The target was a utrophin-like protein from Ecdysozoa, possibly a single domain of it.

Target sequence: QQVDGPSATTLKYQRQKDERVDVQKKTFAKWINSQLEKVTEAPISDLFTDLQDGQKLLVLLEMLCGEKVKPERGKMRVHYLNNVNKALQILEKNNVKLVNISNNDIVDGSPKLTLGLVWSIILHWQVKDVMKDMVSVDNDNNY

Starting antibody Fv, with heavy (HC) and light (LC) chains each numbered sequentially: VH: EVQLQQSGTVLARPGTSVKMSCKASGYTFTKYFIHWVKQRPGQGLEWIGSIYPGDGGTNYKQKFKGKAKLTAVTSASTAYMEVNSLTNEDSAVYYCTRLDSYSGFDYWGQGTLVTVSA VL: DIQMTQTTSSLSASLGDRVTIGCRASQDVRMRLNWYQQKPDGAVRLLIYYEDDLQSGVPSRFSGSGSGTHFSLTISNLEQEDIGTYFCHQSLTKPQTFGSGTKLEIK

Modelled complex:
């Protein structure tokens, strides 16, 4: 009757998609760890699980923008939600626009939304650094 | 319960080396830094360096680079410190301790006494 | 490097007293300021972390406070078991650094 199983083309798409997510996950973790190593903070190994309690996000944002925020150290979901909410508030304060990303999404370890959040952070601060360098070069050529 | 159990007292001659151990239990060894702290008799606490057993990464205070070597064996949940070219200045108690990112050094080993005598 | 300064090297007090031990950092430590007790037998334990948070299992008579680069450890209602040496510590940057310690004795 029914012959189940995805086609070879469908399996190829799924494999290529999984490989891209895995590359993004590792690349983003490496970038985060380059910021965390500037202070005495343990690195992350799994982006989707290691950001759930919000504590690494708060350290990261402190390094990027200087906002001092005391994290909640409790191990209950409410503590994680509060920490991530604090991180989202810092991002809003810094004009990082986040569409359809909530603290629940990060605490739940959503791959898509966690990647989206981290990408928005990288883009904002790396683009800001490039624009800052371009302004400095223009100023140096100010004759 | 988190515990850090250190190896016993060492009596050593100048110019030799000592390797001491710090066995961790009660937590995921690869998820926390292990730091080492020196205390000479009647003196305060001095940071030596750290190791992250998850990736083997190390950091040393400048004066201990080349003097101390930090390693970890994850299968045994044990961190090690080797101190080489011993002199009287190396006579101290050496502590291992765990760093939790917002809690500082939350658990300490009992210390390993190293005495270097001519 | 961040220098940690404890100007009082020793302190003598009576049972039941309120004792305050000070610590200064040479620059902002972003609340990564911790306090440790070393008992006379050498055992070290964490008392206060993140400037003013009490470690689990530590009596509530211990408290921490700070402002900028000035920090204090307070022991209310001093007890015999509080004999020891107290160290402040910054855990923000490498090399990590400690104050020189304040030895507390009971009269």
């Amino acid at each position: 009757q029914q012959v189940d199983g995805p086609s070879a083309t469908t399996l190829k798409y799924q494999r290529q998609k999984d490989e891209r997510v895995d590359v993004q996950k590792k690349t983003f973790a490496k970038w985060i760890n380059s910021q965390l190593e500037k202070v005495t903070e343990a690195p992350i190994s799994d982006l989707f699980t290691d950001l759930q309690d919000g504590q690494k996000l708060l350290v990261l944002l402190e390094m990027l923008c200087g906002e001092k925020v005391k994290p909640e150290r409790g191990k209950m979901r409410v503590h994680y939600l509060n920490n991530v909410n604090k991180a989202l508030q810092i991002l809003e304060k810094n004009n990082v626009k986040l569409v359809n990303i909530s603290n629940n999404d990060i605490v739940d370890g959503s791959p898509k939304l966690t990647l989206g959040l981290v990408w928005s952070i990288i883009l904002h601060w790396q683009v800001k650094d490039v624009m800052k360098d371009m302004v400095s070069v223009d100023n140096d050529n100010n004759y | 319960e988190v515990q850090l159990q250190q190896s016993g007292t060492v009596l050593a001659r100048p110019g030799t080396s000592v390797k001491m151990s710090c066995k961790a239990s009660g937590y995921t060894f690869t998820k926390y830094f292990i730091h080492w702290v020196k205390q000479r008799p009647g003196q305060g606490l001095e940071w030596i360096g750290s190791i992250y057993p998850g990736d083997g990464g190390t950091n040393y205070k400048q004066k201990f680079k080349g003097k101390a070597k930090l390693t970890a064996v994850t299968s045994a949940s044990t961190a090690y410190m080797e101190v080489n070219s011993l002199t009287n200045e190396d006579s101290a108690v050496y502590y291992c301790t765990r760093l939790d990112s917002y809690s500082g050094f939350d658990y300490w080993g009992q210390g390993t006494l190293v005495t270097v005598s001519a | 490097d961040i220098q940690m300064t404890q100007t009082t090297s020793s302190l003598s007090a009576s049972l039941g007293d309120r004792v305050t031990i000070g610590c200064r950092a040479s620059q902002d430590v972003r609340m990564r300021l911790n306090w440790y007790q070393q008992k006379p037998d050498g055992a070290v334990r964490l008392l206060i972390y993140y400037e003013d948070d009490l470690q689990s299992g530590v009596p509530s008579r211990f408290s921490g406070s700070g402002s900028g680069t000035h920090f204090s450890l307070t022991i209310s209602n001093l007890e015999q078991e509080d004999i020891g040496t107290y160290f402040c510590h910054q855990s923000l940057t490498k090399p990590q650094t400690f104050g020189s310690g304040t030895k507390l004795e009971i009269k």

Nothing here was measured; all structures and binding effects are computational predictions.

## Step 1: Aromatic exchanges

The predicted binding outcome for HC Y52V/Y102W with LC D28Y/L92Q, relative to the starting design, was a large loss. HC Tyr52 had rested against target Ala42 and Pro43, and HC Tyr102 against target Val59, Pro71 and Arg73. LC Asp28 had paired with target Lys68, while LC Leu92 lay against target Val39. The variant had no reliable pose, so resized rings and a deleted charge both remained plausible causes.

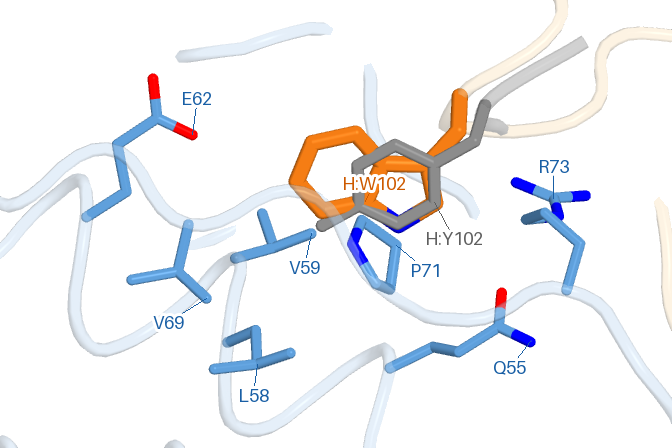
HC Y102W near target Val59, Pro71 and Arg73, with the old side chain gray, the new one orange and target residues blue. Here and below, any dashes link polar atoms that lie close in one sampled model; some don't hold up in repeat predictions, and the text doesn't count them.

## Step 2: The CDR-L1 arginines

As a result of LC R30L/R32H/D53E/L92G, predicted affinity fell sharply. Both arginines had formed salt bridges with Glu62 on a target helix, and LC Asp53 with target Lys70. No dependable pose emerged. Leucine and mostly neutral histidine would be poor partners for a carboxylate, although glycine also removed the side chain covering target Val39.

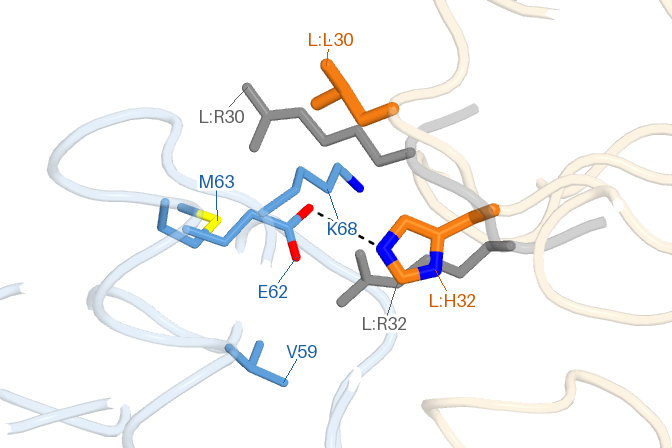
LC R30L/R32H near target Glu62, Met63 and Lys68.

## Step 3: Ring size and polarity

As far as binding went, HC Y52F/L99T/Y102W with LC T93D was predicted to be strongly detrimental. HC Leu99 and LC Thr93 had only grazed target Thr40, whereas both tyrosines had packed against target prolines. Altering those rings may have mattered more, but the variant could not be placed with confidence.

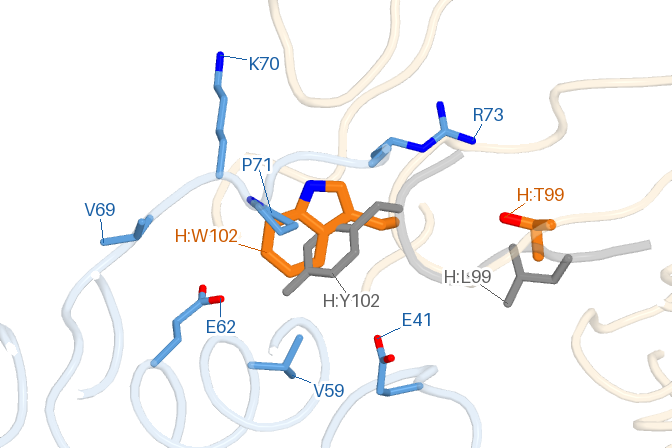
HC Y102W/L99T near target Glu41, Pro71 and Arg73.

## Step 4: Larger CDR3 side chains

HC S101K/Y102W/S103M with LC Q96R produced a large predicted loss and no trustworthy pose. HC Ser101 had hydrogen-bonded to target Glu41; HC Ser103 and LC Gln96 had been marginal. Four larger side chains may have crowded the interface. HC Trp102 had now accompanied three large losses, though never alone.

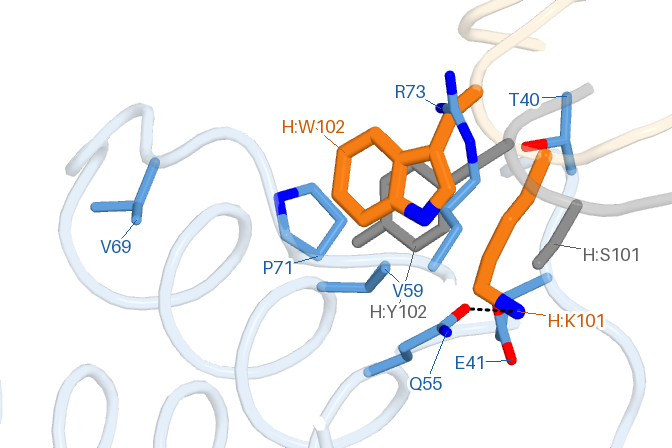
HC Y102W/S101K near target Glu41, Pro71 and Arg73.

## Step 5: Peripheral positions

As a result of HC G57K/L99F/F105L with LC T93I, predicted affinity rose. HC Lys57 formed a salt bridge with target Glu37, which glycine had not reached, and HC Phe99 turned a glancing contact with target Thr40 into packing. LC Ile93 brushed target Lys38, and HC position 105 remained without steady contact.

The added charge pair and buried surface probably outweighed the loss of LC Leu92's backbone hydrogen bonds to target Thr40. All four replacements were carried forward in the new incumbent.

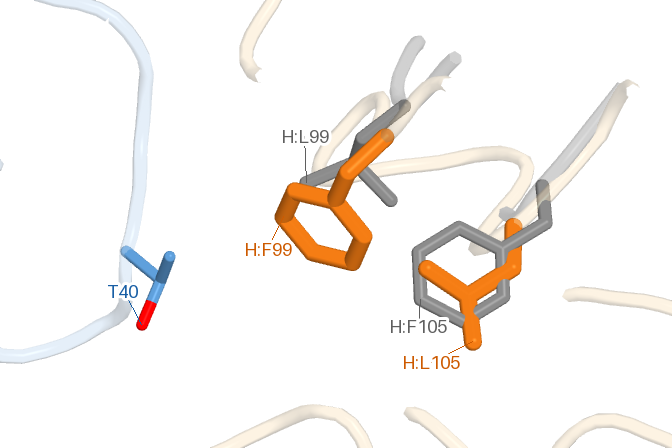
HC L99F/F105L with target Thr40.

## Step 6: Arginine in CDR-H3

For binding, HC Y102R/S103G with LC Y50I/L92Y was predicted to be detrimental. HC Arg102 gained a salt bridge to target Glu62 and still met target Pro71, but gave up tyrosine's packing on target Arg73. LC Ile50 kept contact with target Lys70, and LC Tyr92 with target Val39. Since LC Arg32 already paired with that glutamate, another cation may have added little.

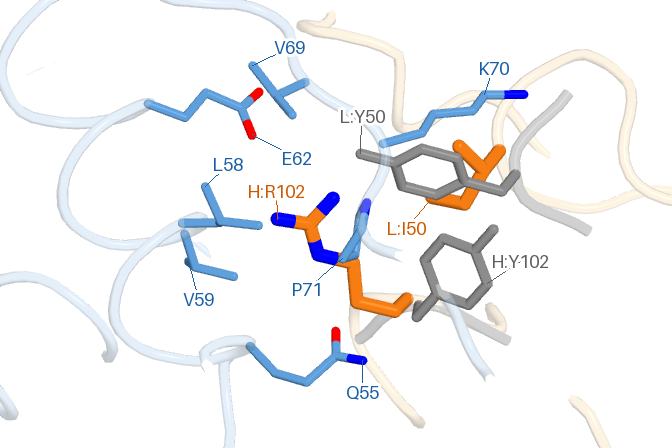
HC Y102R and LC Y50I near target Glu62, Lys70 and Pro71.

## Step 7: Charge at HC position 100

Against the incumbent, the computed outcome for HC D100R/Y102H with LC D53P/L92A was a loss. HC Arg100 traded aspartate's salt bridge to target Arg73 for one to target Glu41, but came close to the like-charged target Lys56. LC Pro53 abandoned target Lys70, while HC His102 and LC Ala92 packed less than their predecessors. New polar contacts elsewhere apparently did not compensate.

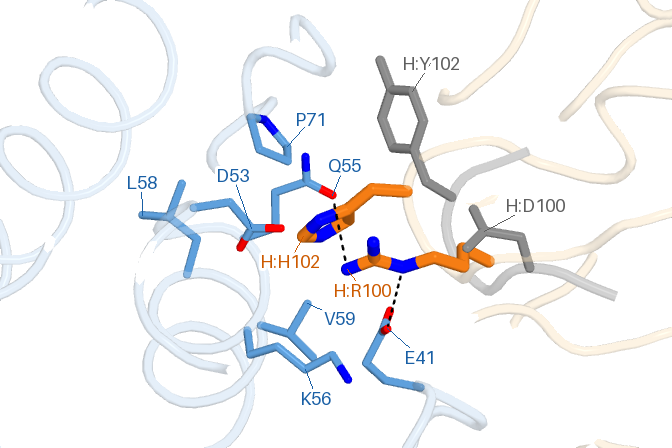
HC Y102H/D100R near target Glu41, Lys56 and Pro71.

## Step 8: Redistributed charges

With HC D100L/Y102E and LC D53K/I93V, predicted affinity dropped steeply, and no reliable pose remained. The aspartates had paired with target Arg73 and Lys70. Leucine could not replace the first pairing, lysine would be expected to repel the second partner, and glutamate lacked the ring that had covered target Pro71.

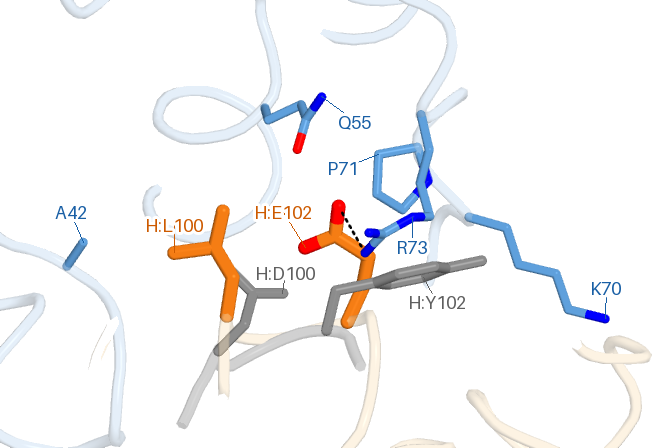
HC Y102E/D100L near target Lys70, Pro71 and Arg73.

## Step 9: CDR1 and CDR3 together

In predicted binding, HC K31N/Y102H with LC M31G/L92Y was beneficial. HC His102 packed against target Lys70 and Pro71, leaving target Arg73, and LC Tyr92 stayed on target Val39. Position 31 of each chain remained marginal. LC Tyr50 gained a hydrogen bond to target Glu62 and packing on target Lys68, although salt bridges from HC Lys57 and LC Asp28 disappeared.

HC His102 and LC Tyr92 had each appeared in losing variants, so the benefit may have involved glycine letting neighbouring residues settle differently. This variant became the incumbent.

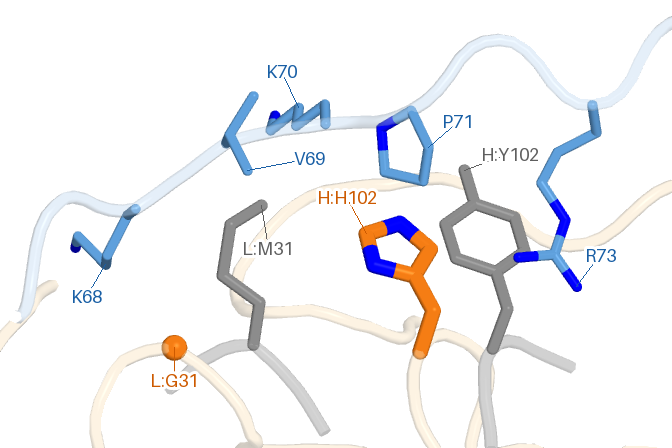
HC Y102H and LC M31G near target Lys68, Lys70 and Pro71.

## Step 10: Glutamate beside Thr40

The modelled outcome for HC F99E with LC R32S/D53E/K94H was a large loss, without a credible pose. HC Phe99 had packed on target Thr40, where a carboxylate might be costly to bury. LC Ser32 could not reproduce arginine's salt bridge to target Glu62. The other replacements altered the partners of target Lys70 and the target Glu37 backbone.

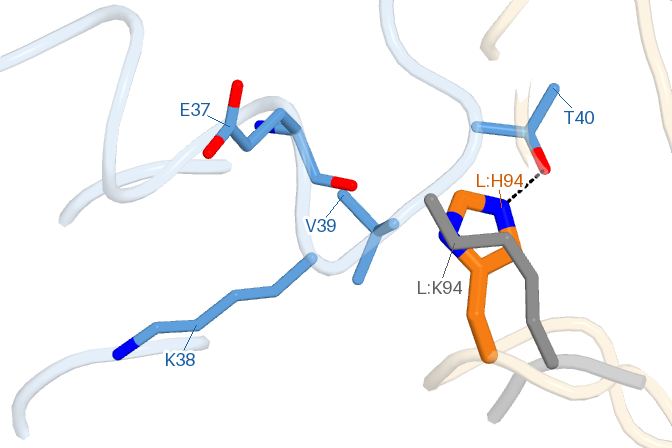
LC K94H near target Glu37, Lys38, Val39 and Thr40.

## Step 11: Acidic HC replacements

As a result of HC Y52D/D100E/H102Y with LC R30S, much predicted affinity was lost. The pose shifted. HC Asp52 lost the ring's contacts with target Ala42 and Pro43, and HC Glu100, despite keeping its charge, no longer paired with target Arg73. HC Tyr102 did reach that arginine, and LC Ser30 hydrogen-bonded to target Glu62, but these contacts seemed insufficient compensation.

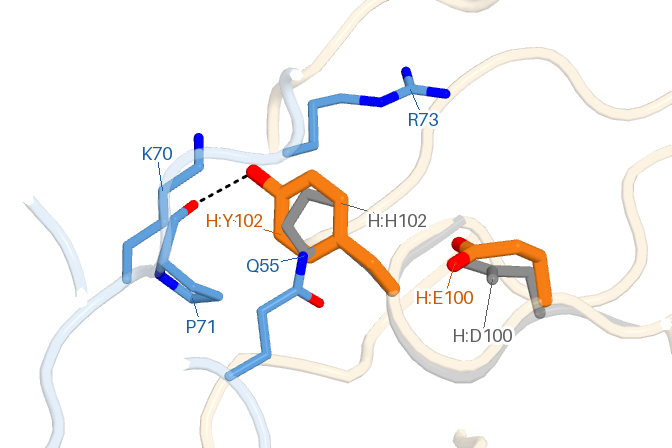
HC H102Y/D100E near target Lys70, Pro71 and Arg73, with the old binder laid onto the new pose.

## Step 12: Two reversions and two threonines

As for binding, HC H102Y with LC E51T/Y92L/Q96T was predicted to be detrimental. HC Tyr102 added packing on target Arg73, and LC Leu92 recovered a backbone hydrogen bond to target Thr40, which LC position 96 still only skimmed. However, LC Thr51 lost glutamate's packing and salt bridge with target Lys68, a plausible main cost. HC Phe33 also lost some packing.

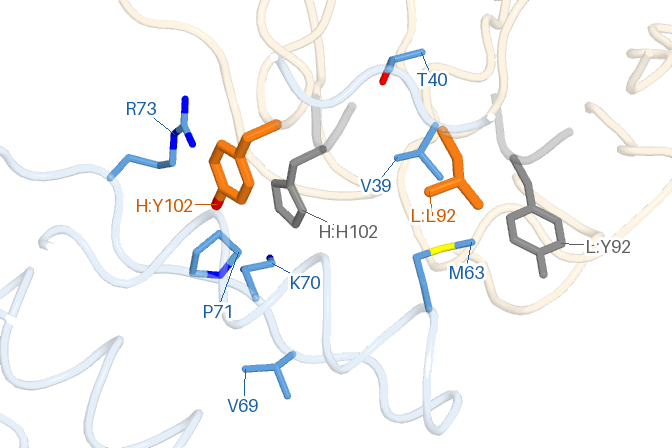
HC H102Y and LC Y92L near target Thr40, Pro71 and Arg73.

## Step 13: The reversions with other partners

Relative to the incumbent, the predicted outcome for HC H102Y with LC Y92L/K94Y/Q96V was a gain. The reversions again restored packing on target Arg73 and backbone bonding to target Thr40. LC Tyr94 exchanged lysine's hydrogen bond to the target Glu37 backbone for packing on Thr40, while LC Val96 stayed marginal. HC Lys57 and LC Arg30 regained salt bridges to target Glu37 and Glu62, respectively.

The contrast with step 12 pointed to retained LC Glu51, the new ring or the valine, without separating them. This variant was carried forward.

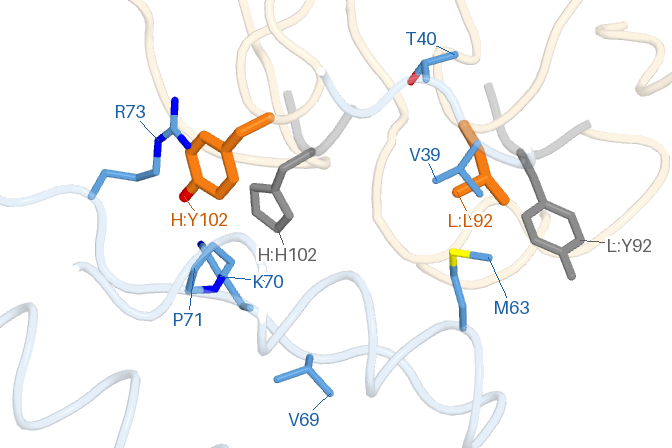
HC H102Y and LC Y92L near target Val39, Thr40, Lys70 and Arg73.

## Step 14: Arginines for rings

HC F33R with LC L92F/I93T/Y94R lowered predicted affinity. HC Arg33 lost phenylalanine's packing on target Glu41 and Ala42. LC Arg94 hydrogen-bonded to the target backbone instead of covering Thr40, and LC Phe92 took over target Val39 as LC Thr93 withdrew. LC Arg30 also lost its salt bridge to target Glu62. Flexible cations appeared to suit this loop less than flat rings.

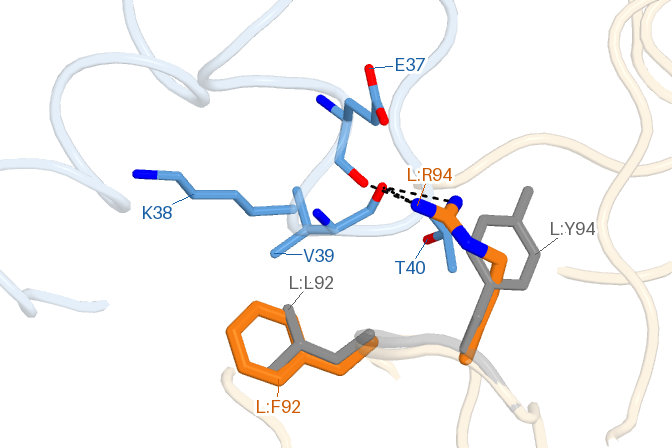
LC L92F/Y94R near target Glu37, Val39 and Thr40.

## Step 15: Histidines in CDR-L3

For target binding, HC D100Y with LC S91H/I93H/Y94H was computed to be detrimental. LC His91 and His94 preserved contacts with target Thr40, but LC His93 swapped packing on target Val39 for a hydrogen bond to the target Lys38 backbone. HC Tyr100 hydrogen-bonded to target Lys75, forfeiting the salt bridge to target Arg73. Trading a charge pair and nonpolar packing for hydrogen bonds was probably unfavorable.

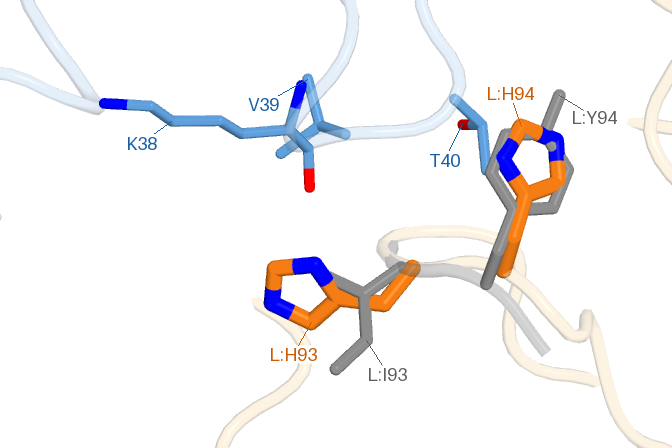
LC I93H/Y94H near target Lys38, Val39 and Thr40.

## Step 16: CDR-L2 and the HC rings

The predicted outcome for HC Y52D/F99Y with LC Y50L/D53N was a large loss, with no dependable pose. LC Tyr50 had lain against target Lys68 and Lys70, and LC Asp53 had paired with the latter. Removing that ring and charge plausibly compounded the loss of HC Tyr52's packing on target Pro43. The effect of adding a hydroxyl at HC position 99 could not be separated.

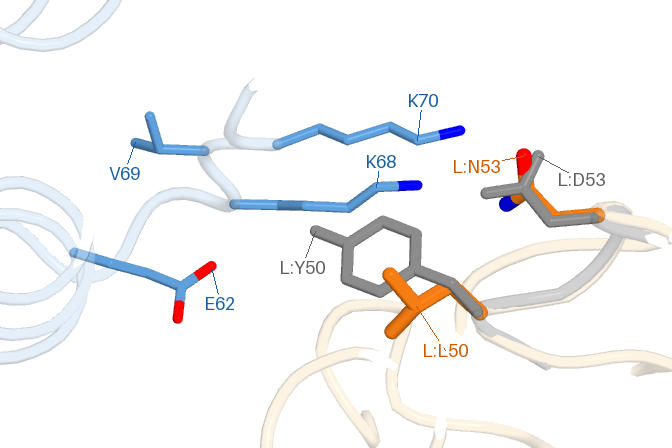
LC Y50L/D53N near target Lys68 and Lys70, with the variant laid onto the earlier design's pose.

## What the target favored

The best design came from step 13, with a confidently modelled interface and predicted binding far better than the start. It retained HC K31N/G57K/L99F/F105L and LC M31G/T93I/K94Y/Q96V.

Final sequence: VH: EVQLQQSGTVLARPGTSVKMSCKASGYTFTNYFIHWVKQRPGQGLEWIGSIYPGDGKTNYKQKFKGKAKLTAVTSASTAYMEVNSLTNEDSAVYYCTRFDSYSGLDYWGQGTLVTVSA VL: DIQMTQTTSSLSASLGDRVTIGCRASQDVRGRLNWYQQKPDGAVRLLIYYEDDLQSGVPSRFSGSGSGTHFSLTISNLEQEDIGTYFCHQSLIYPVTFGSGTKLEIK

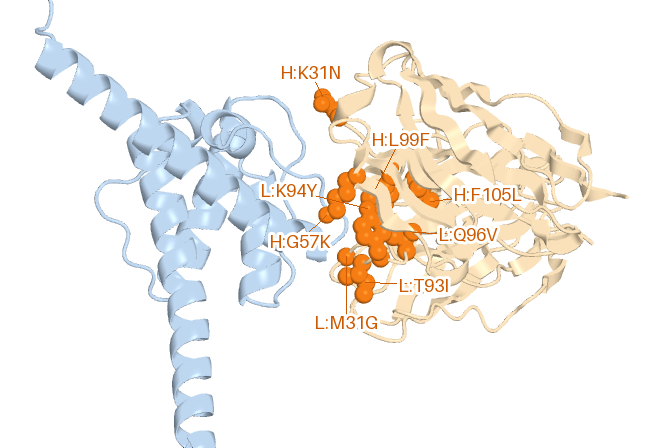
The whole final complex, with the target pale blue, the binder pale orange and side chains that differ from the start as orange spheres.

Along the target loop from Val39 to Pro43, the predictions favored aromatic packing from HC Phe33, Tyr52 and Phe99 and LC Tyr94. LC Ile93 covered target Val39, the backbones of LC Ser91 and Leu92 bonded to target Thr40, and HC Ser101 bonded to target Glu41.

The basic target loop favored rings alongside acids: HC Tyr102 and LC Tyr50 for packing, with LC Glu51, LC Asp53 and HC Asp100 paired to target Lys68, Lys70 and Arg73, respectively. The helical glutamates favored cations, LC Arg30 and Arg32 for target Glu62 and HC Lys57 for target Glu37.

Because replacements always came in groups, individual preferences remained inferences. The predictions argued against tryptophan at HC position 102, replacing HC Tyr52, putting charges in place of the packing rings, and removing the CDR-L1 arginines or the three paired acids. Even lengthening either aspartate to glutamate appeared only in variants with large predicted losses.